A tryptophan sits on a helix of this target, a SPOR domain-containing protein, with its broad aromatic ring surrounded in sequence by a leucine and several charged residues. Here we follow a nanobody (VHH) as a script changes it, comparing each mutant with the best design so far, the baseline. The structures and effects described are plausible predictions from a structural model, and none has been measured.

Target sequence: MPAATKVAAENTKTKPAAKNAKTKLADADEPKSKGKKKKNPKATYAIQVGAFKDKSLASDWVKKMQSRFGEHLTDSTTQIAKNDNGWYRTRFATLTKEQAAAACKSISAKHLDCMVIKPEA

Starting nanobody: QVQLVESGGGLVQPGGSLRLSCVDSRSIFSRLRMNWYRQAPGKERELVAALIRNIGAYYADSVKGRFTISRDNAKNTVYLQMRDLKPEDTAVYYCNLEDILREREYPWGQGTQVTVSS

## Mutant 1: R53A and I100R

R53A shortens an arginine in the binder's CDR2 loop, while I100R adds one to CDR3. The starting design cannot be placed reliably on the target, so their original contacts are unknown. What follows is a predicted impairment of binding, and both changes are dropped. The mutant's placement is also uncertain, leaving the cause open.

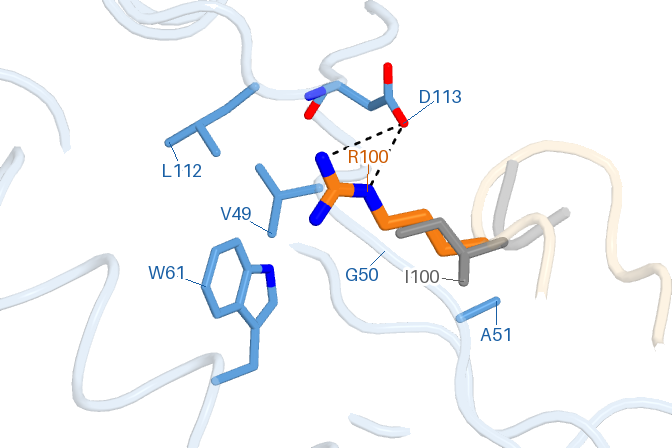
I100R near target Ala51, Trp61 and Asp113, with the old side chain gray, the new one orange and target residues blue. The close-ups each come from a single predicted structure, whose polar contacts are dashed; the description keeps to bonds found in a majority of the models.

## Mutant 2: R31N and I100L

R31N removes a charge from CDR1, and I100L reshapes a hydrophobic side chain, again with no known contacts. From what the model says, the pair likely has no effect on binding. No dependable pose emerges, and the start remains the baseline.

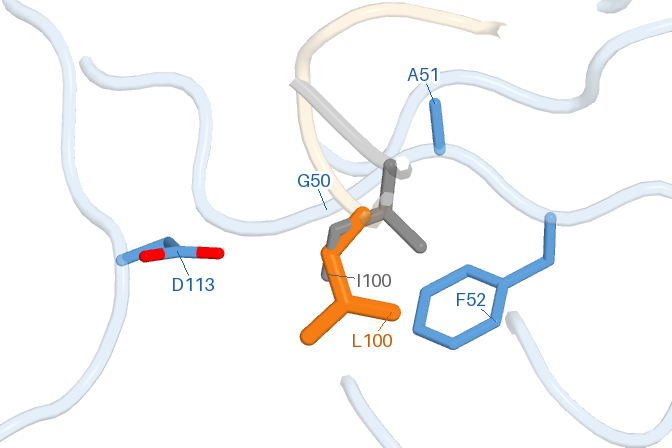
I100L beside target Gly50, Ala51, Phe52 and Asp113.

## Mutant 3: Y58H and L101F

Y58H puts a smaller ring in CDR2, and L101F adds a ring to CDR3. According to the structural model, they increase binding, and both are kept.

The binder now has a credible pose. Its His58 rests against Ser56, Leu57 and Asp60 of the target helix, while Phe101 meets target Asp113, Cys114 and Met115. Either change could be responsible.

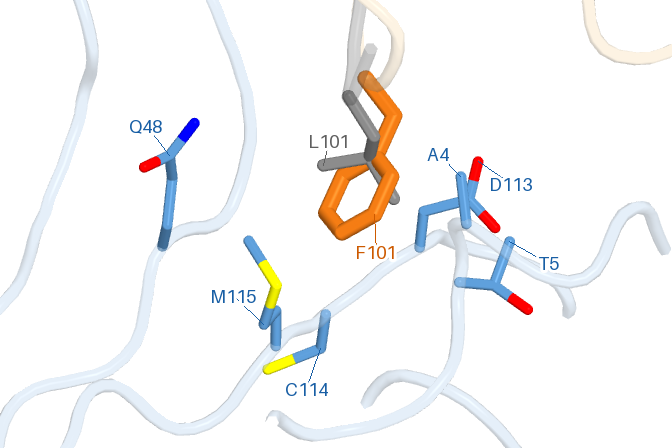
L101F with target Gln48, Asp113, Cys114 and Met115.

## Mutant 4: G56L

G56L gives a side chain to a CDR2 glycine that makes no consistent contact. The predicted result is a large enhancement of binding, and this becomes the baseline.

Leu56 lies against target Asp60 and Trp61, probably shielding part of the ring from water. The pose shifts: binder Glu98 replaces Arg33 against target Phe52, and Glu105 forms a salt bridge with target Lys53. A backbone hydrogen bond to target Lys64 passes from binder Ala57 to Ile55.

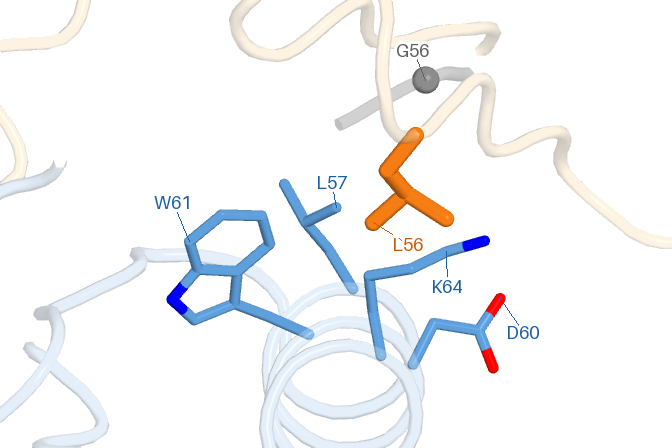
G56L among target Leu57, Asp60, Trp61 and Lys64, with the old binder overlaid on the new pose.

## Mutant 5: I55Y, L56K and E105H

I55Y enlarges a CDR2 residue touching target Trp61, Arg68 and Leu112. L56K charges its neighbor, and E105H replaces the CDR3 partner of target Lys53. The model suggests that binding is greatly diminished, so the baseline stands. The mutant has no reliable pose. Disturbing both aliphatic contacts with the tryptophan may matter, as may losing the salt bridge.

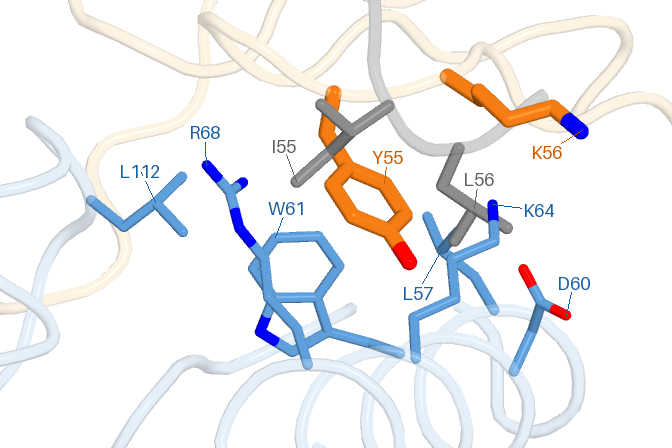
I55Y and L56K near target Trp61, Lys64, Arg68 and Leu112.

## Mutant 6: L56A

L56A trims the leucine on target Asp60 and Trp61 to a methyl group. In the structural model, this sharply decreases binding, and leucine stays.

Ala56 only grazes target Trp61 and Lys64. The binder moves, losing the backbone hydrogen bonds from its Ile55 to target Lys64 and its Ile100 to target Ala51. Leucine's bulk apparently helps seat both loops.

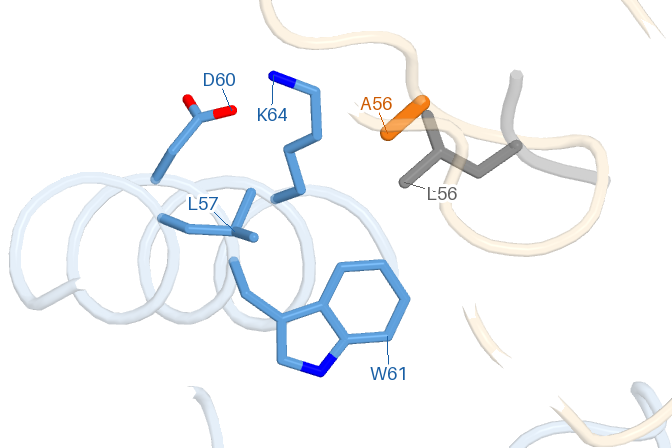
L56A facing target Leu57, Asp60, Trp61 and Lys64.

## Mutant 7: I55V, L56Y and E103S

I55V and L56Y resize two residues on target Trp61. E103S removes a CDR3 glutamate that touches target Ala51 and Trp87, hydrogen-bonds to Asn83 and pairs with Arg89. A large impairment of predicted binding follows, and the mutant is discarded. Its pose is unresolved. Serine cannot form the salt bridge, but the CDR2 changes may be just as costly.

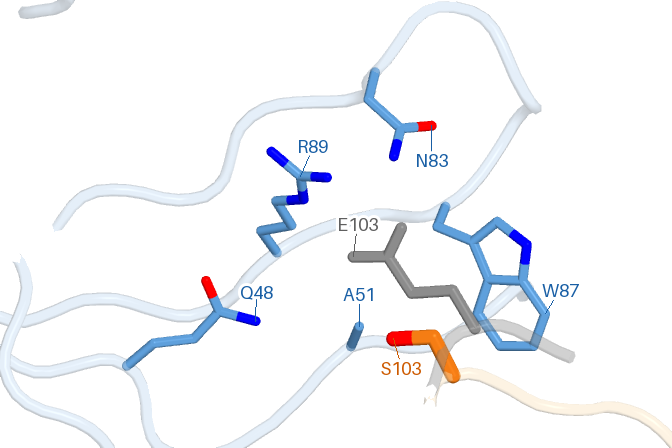
E103S near target Asn83, Trp87 and Arg89, with the mutant overlaid on the earlier pose.

## Mutant 8: E105P

E105P puts proline in place of the glutamate paired with target Lys53. Going by the model, binding is likely unchanged, and the baseline holds. Pro105 just brushes target Trp87, and binder Arg33 takes over from Glu98 on target Phe52. The salt bridge seems dispensable, perhaps because water competes for both charges.

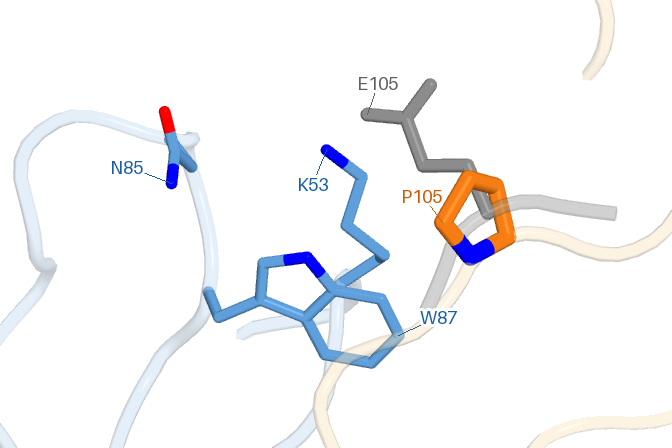
E105P with target Lys53, Asn85 and Trp87.

## Mutant 9: D99L

D99L replaces a CDR3 aspartate that scarcely reaches target Trp87. According to the model, it leaves binding unaffected, and it is not kept. Leu99 finds no lasting partner, and the contacts gained and lost elsewhere, mostly around target Phe52, appear to balance.

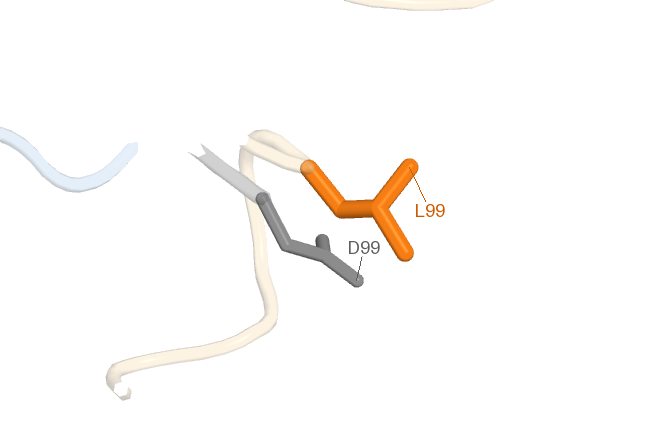
D99L, with no target residue close enough to draw.

## Mutant 10: L56R and F101H

L56R charges the side chain on target Asp60 and Trp61, while F101H makes the ring on target Asp113, Cys114 and Met115 more polar. The computed consequence is a severe loss of binding, so neither is retained.

In the shifted pose, Arg56 hardly reaches target Lys64, and His101 only skims target Asp113. Binder Arg53 gains a salt bridge to that aspartate, apparently too little to offset poorer packing at two sites.

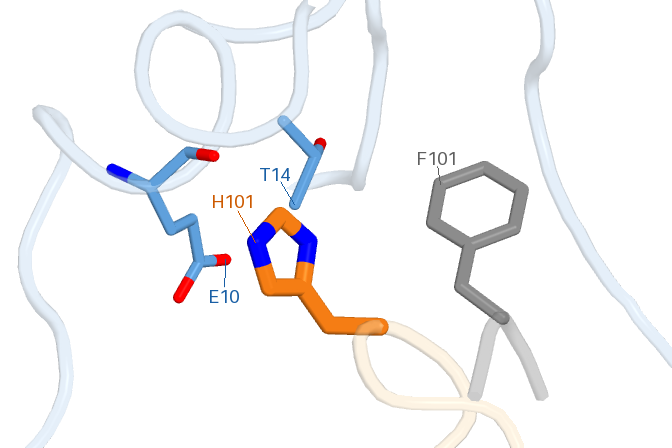
F101H with target Glu10 and Thr14, the old binder overlaid on the new pose.

## Mutant 11: I55N, F101P and E105Y

I55N makes a contact with target Trp61 and Leu112 polar, F101P removes the aromatic ring beside target Met115, and E105Y gives up the charge facing target Lys53. The model indicates that binding likely falls steeply, and the baseline is unchanged. With no trustworthy pose, lost hydrophobic surface and proline's backbone restriction are only possible explanations.

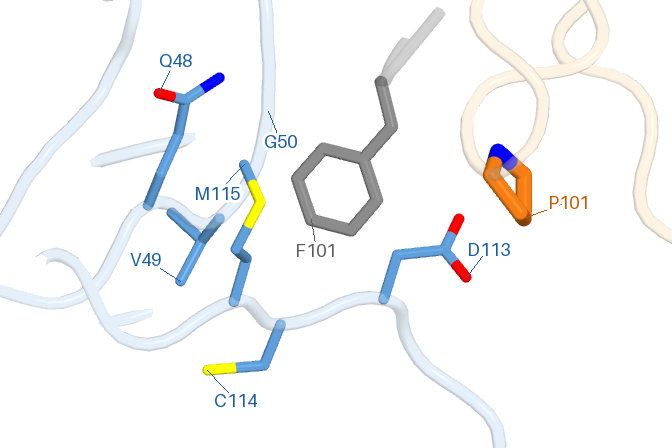
F101P near target Gln48, Asp113 and Met115, with the mutant overlaid on the earlier pose.

## Mutant 12: I52V and F101L

I52V shortens a CDR2 residue touching target Phe52 and Trp61. F101L restores the original leucine beside target Asp113, Cys114 and Met115. In the structural model, the pair increases binding and becomes the baseline.

Val52 keeps only the tryptophan contact, while Leu101 spreads over target Gln48, Val49, Gly50, Asp113 and Cys114. Binder Arg33 hydrogen-bonds to the backbone of target Ala51, and binder Arg53 pairs with target Asp113. Smaller side chains may let the binder settle into this new pose, though neither change is tested alone.

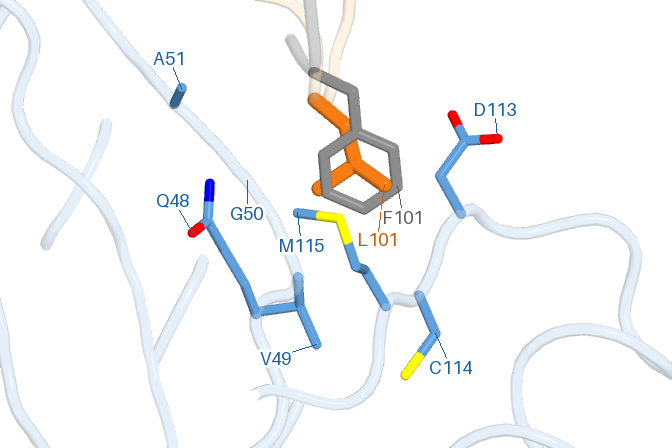
F101L beside target Gln48, Val49, Gly50, Asp113 and Cys114.

## Mutant 13: I55R and E103D

I55R replaces the isoleucine among target Trp61, Lys64, Arg68 and Leu112, and E103D shortens the acid paired with target Arg89. No net effect on binding is predicted, and neither is carried forward.

Arg55 still touches target Trp61 and Leu112 and adds a hydrogen bond to the backbone of target Lys110, perhaps offset by repulsion from target Arg68. Asp103 preserves the glutamate's contacts.

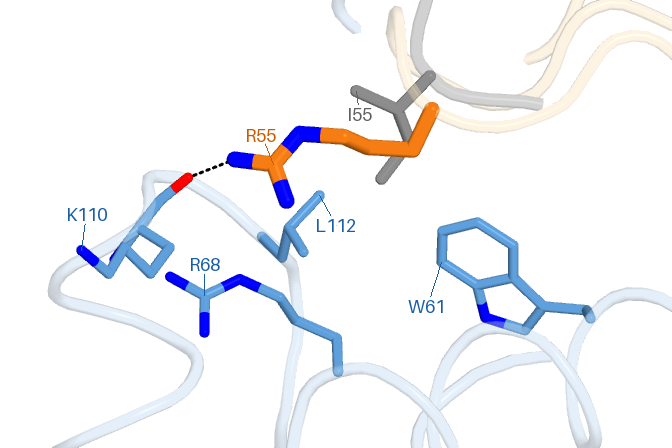
I55R among target Trp61, Arg68, Lys110 and Leu112, with the old binder overlaid on the new pose.

## Mutant 14: R33P, R53K and E98V

R33P removes the CDR1 arginine on target Ala51 and Phe52. R53K alters the positive residue by target Leu112 and Asp113, and E98V replaces a CDR3 acid on target Trp87. From what the model says, the trio likely enhances binding, and all three join the baseline.

Pro33 makes no stable contact. Binder Lys53 keeps the salt bridge and adds target Trp61, while Val98 offers target Trp87 a nonpolar neighbor. As the pose adjusts, binder Val52 and Ile100 reach target Phe52, though Leu101 loses some contacts. Better covering of the aromatic rings may explain the combined gain.

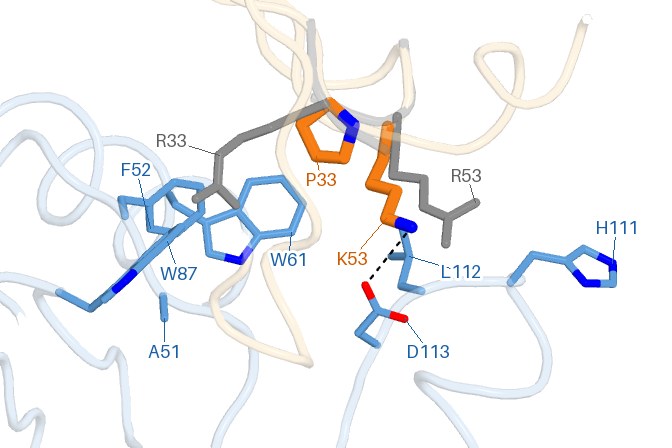
R53K and R33P with target Phe52, Trp61, Leu112 and Asp113.

## Mutant 15: D99E

D99E lengthens the aspartate at the fringe of target Trp87. The structural model leaves binding essentially where it was, so aspartate stays. Glu99 has no persistent contact, and as with leucine earlier, the position seems to contribute little directly.

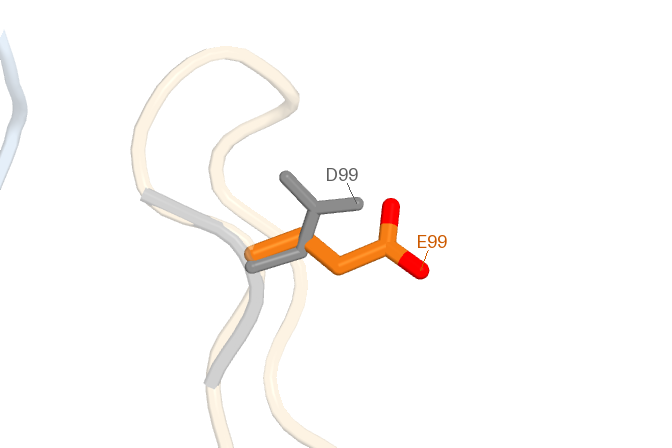
D99E, with no target residue within drawing range.

## Mutant 16: L56Y and L101H

L56Y and L101H replace two leucines, the first on target Asp60, Trp61 and Lys64, the second on target Asp113 and Met115. What follows is a large predicted impairment, and both leucines stay.

Tyr56 keeps the same partners, but the pose shifts and binder Lys53 and Ile55 leave target Trp61. His101 hydrogen-bonds to target Asp113 but loses Met115. The bulky tyrosine may displace its neighbors, and histidine may be too polar.

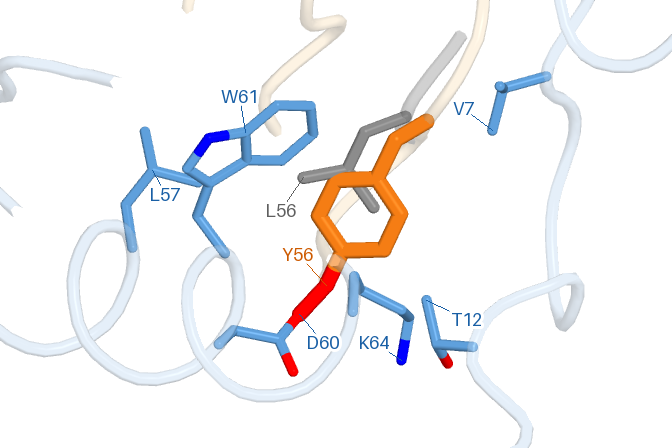
L56Y near target Asp60, Trp61 and Lys64, with the old binder overlaid on the new pose.

## Mutant 17: I55N and L56F

I55N and L56F turn the adjacent aliphatic residues on target Trp61 and Lys64 into an amide and an aromatic ring. The model says this likely weakens binding a great deal, and the mutant is set aside.

Asn55 loses its hold on the target, Phe56 no longer meets target Asp60, and binder Lys53 slips off target Trp61 and Leu112. The hydrophobic cluster appears to loosen, through either change or both.

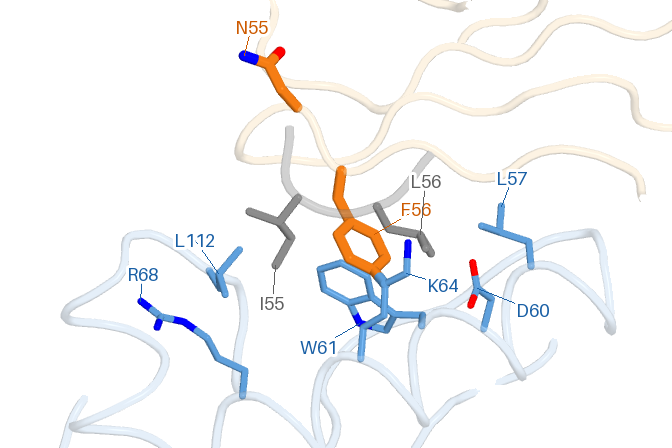
L56F and I55N among target Asp60, Trp61, Lys64, Arg68 and Leu112.

## Mutant 18: A50P and K53Y

A50P changes a CDR2 alanine on target Leu57, and K53Y replaces the lysine that touches target Trp61 and Leu112 and pairs with Asp113. According to the structural model, they decrease binding, and neither is adopted.

Both new residues keep their packing partners, but Tyr53 offers hydrogen bonds in place of the salt bridge. Binder Asp99 now lies near the like-charged target Asp113, and Ile55 loses its backbone bond to target Lys64. Poorer charge matching or strain from the proline could be the cause.

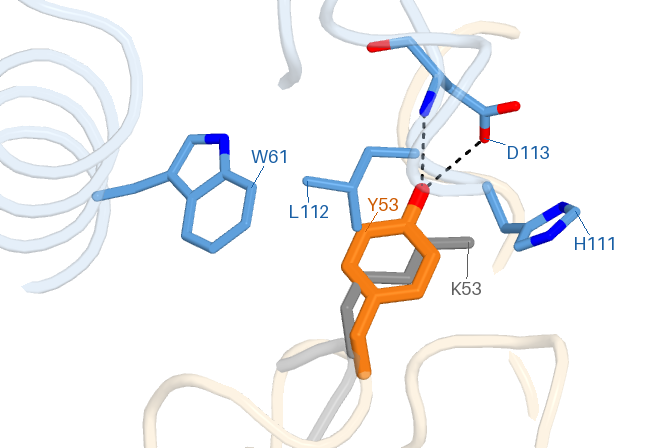
K53Y beside target Trp61, His111, Leu112 and Asp113.

## What this target wants

The best design is mutant 14, predicted to bind far better than the start. It carries R33P, I52V, R53K, G56L, Y58H and E98V, with position 101 back at leucine.

Final nanobody: QVQLVESGGGLVQPGGSLRLSCVDSRSIFSRLPMNWYRQAPGKERELVAALVKNILAHYADSVKGRFTISRDNAKNTVYLQMRDLKPEDTAVYYCNLVDILREREYPWGQGTQVTVSS

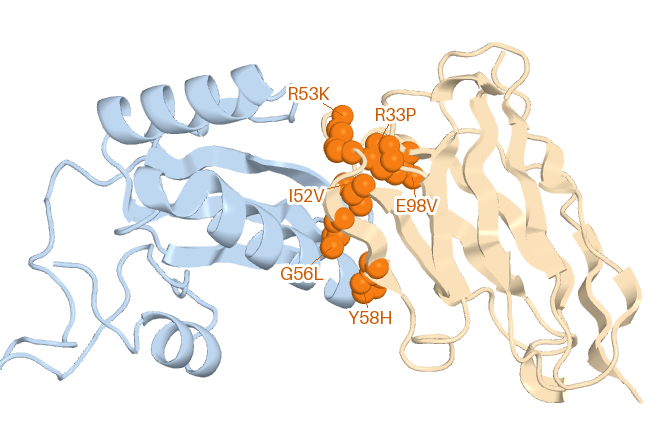
The whole final complex, with the target pale blue, the binder pale orange and side chains that differ from the start as orange spheres.

The predictions favor a CDR2 that gathers aliphatic side chains around target Trp61. Binder Leu56 has the clearest support: glycine and alanine fare far worse, as do charged and aromatic replacements, although those come with other changes. Val52, Lys53 and Ile55 complete the cluster. Position 53 seems to suit a positive charge facing target Asp113, and position 55 a chain with enough hydrocarbon to reach target Trp61 and Leu112. Binder Leu47, Ala50 and His58 cover target Leu57.

In CDR3, the model favors nonpolar residues along the target's strands: Val98 on Trp87, Leu101 by Met115, and Ile100 on Phe52 with a backbone hydrogen bond to Ala51. An acid at binder position 103, of either length, pairs with target Arg89. Binder positions 99 and 105 look tolerant.

The predictions argue against shrinking, enlarging or charging Leu56. They also disfavor combinations that put asparagine at 55 or histidine or proline at 101, or that remove the charge at 53 or 103.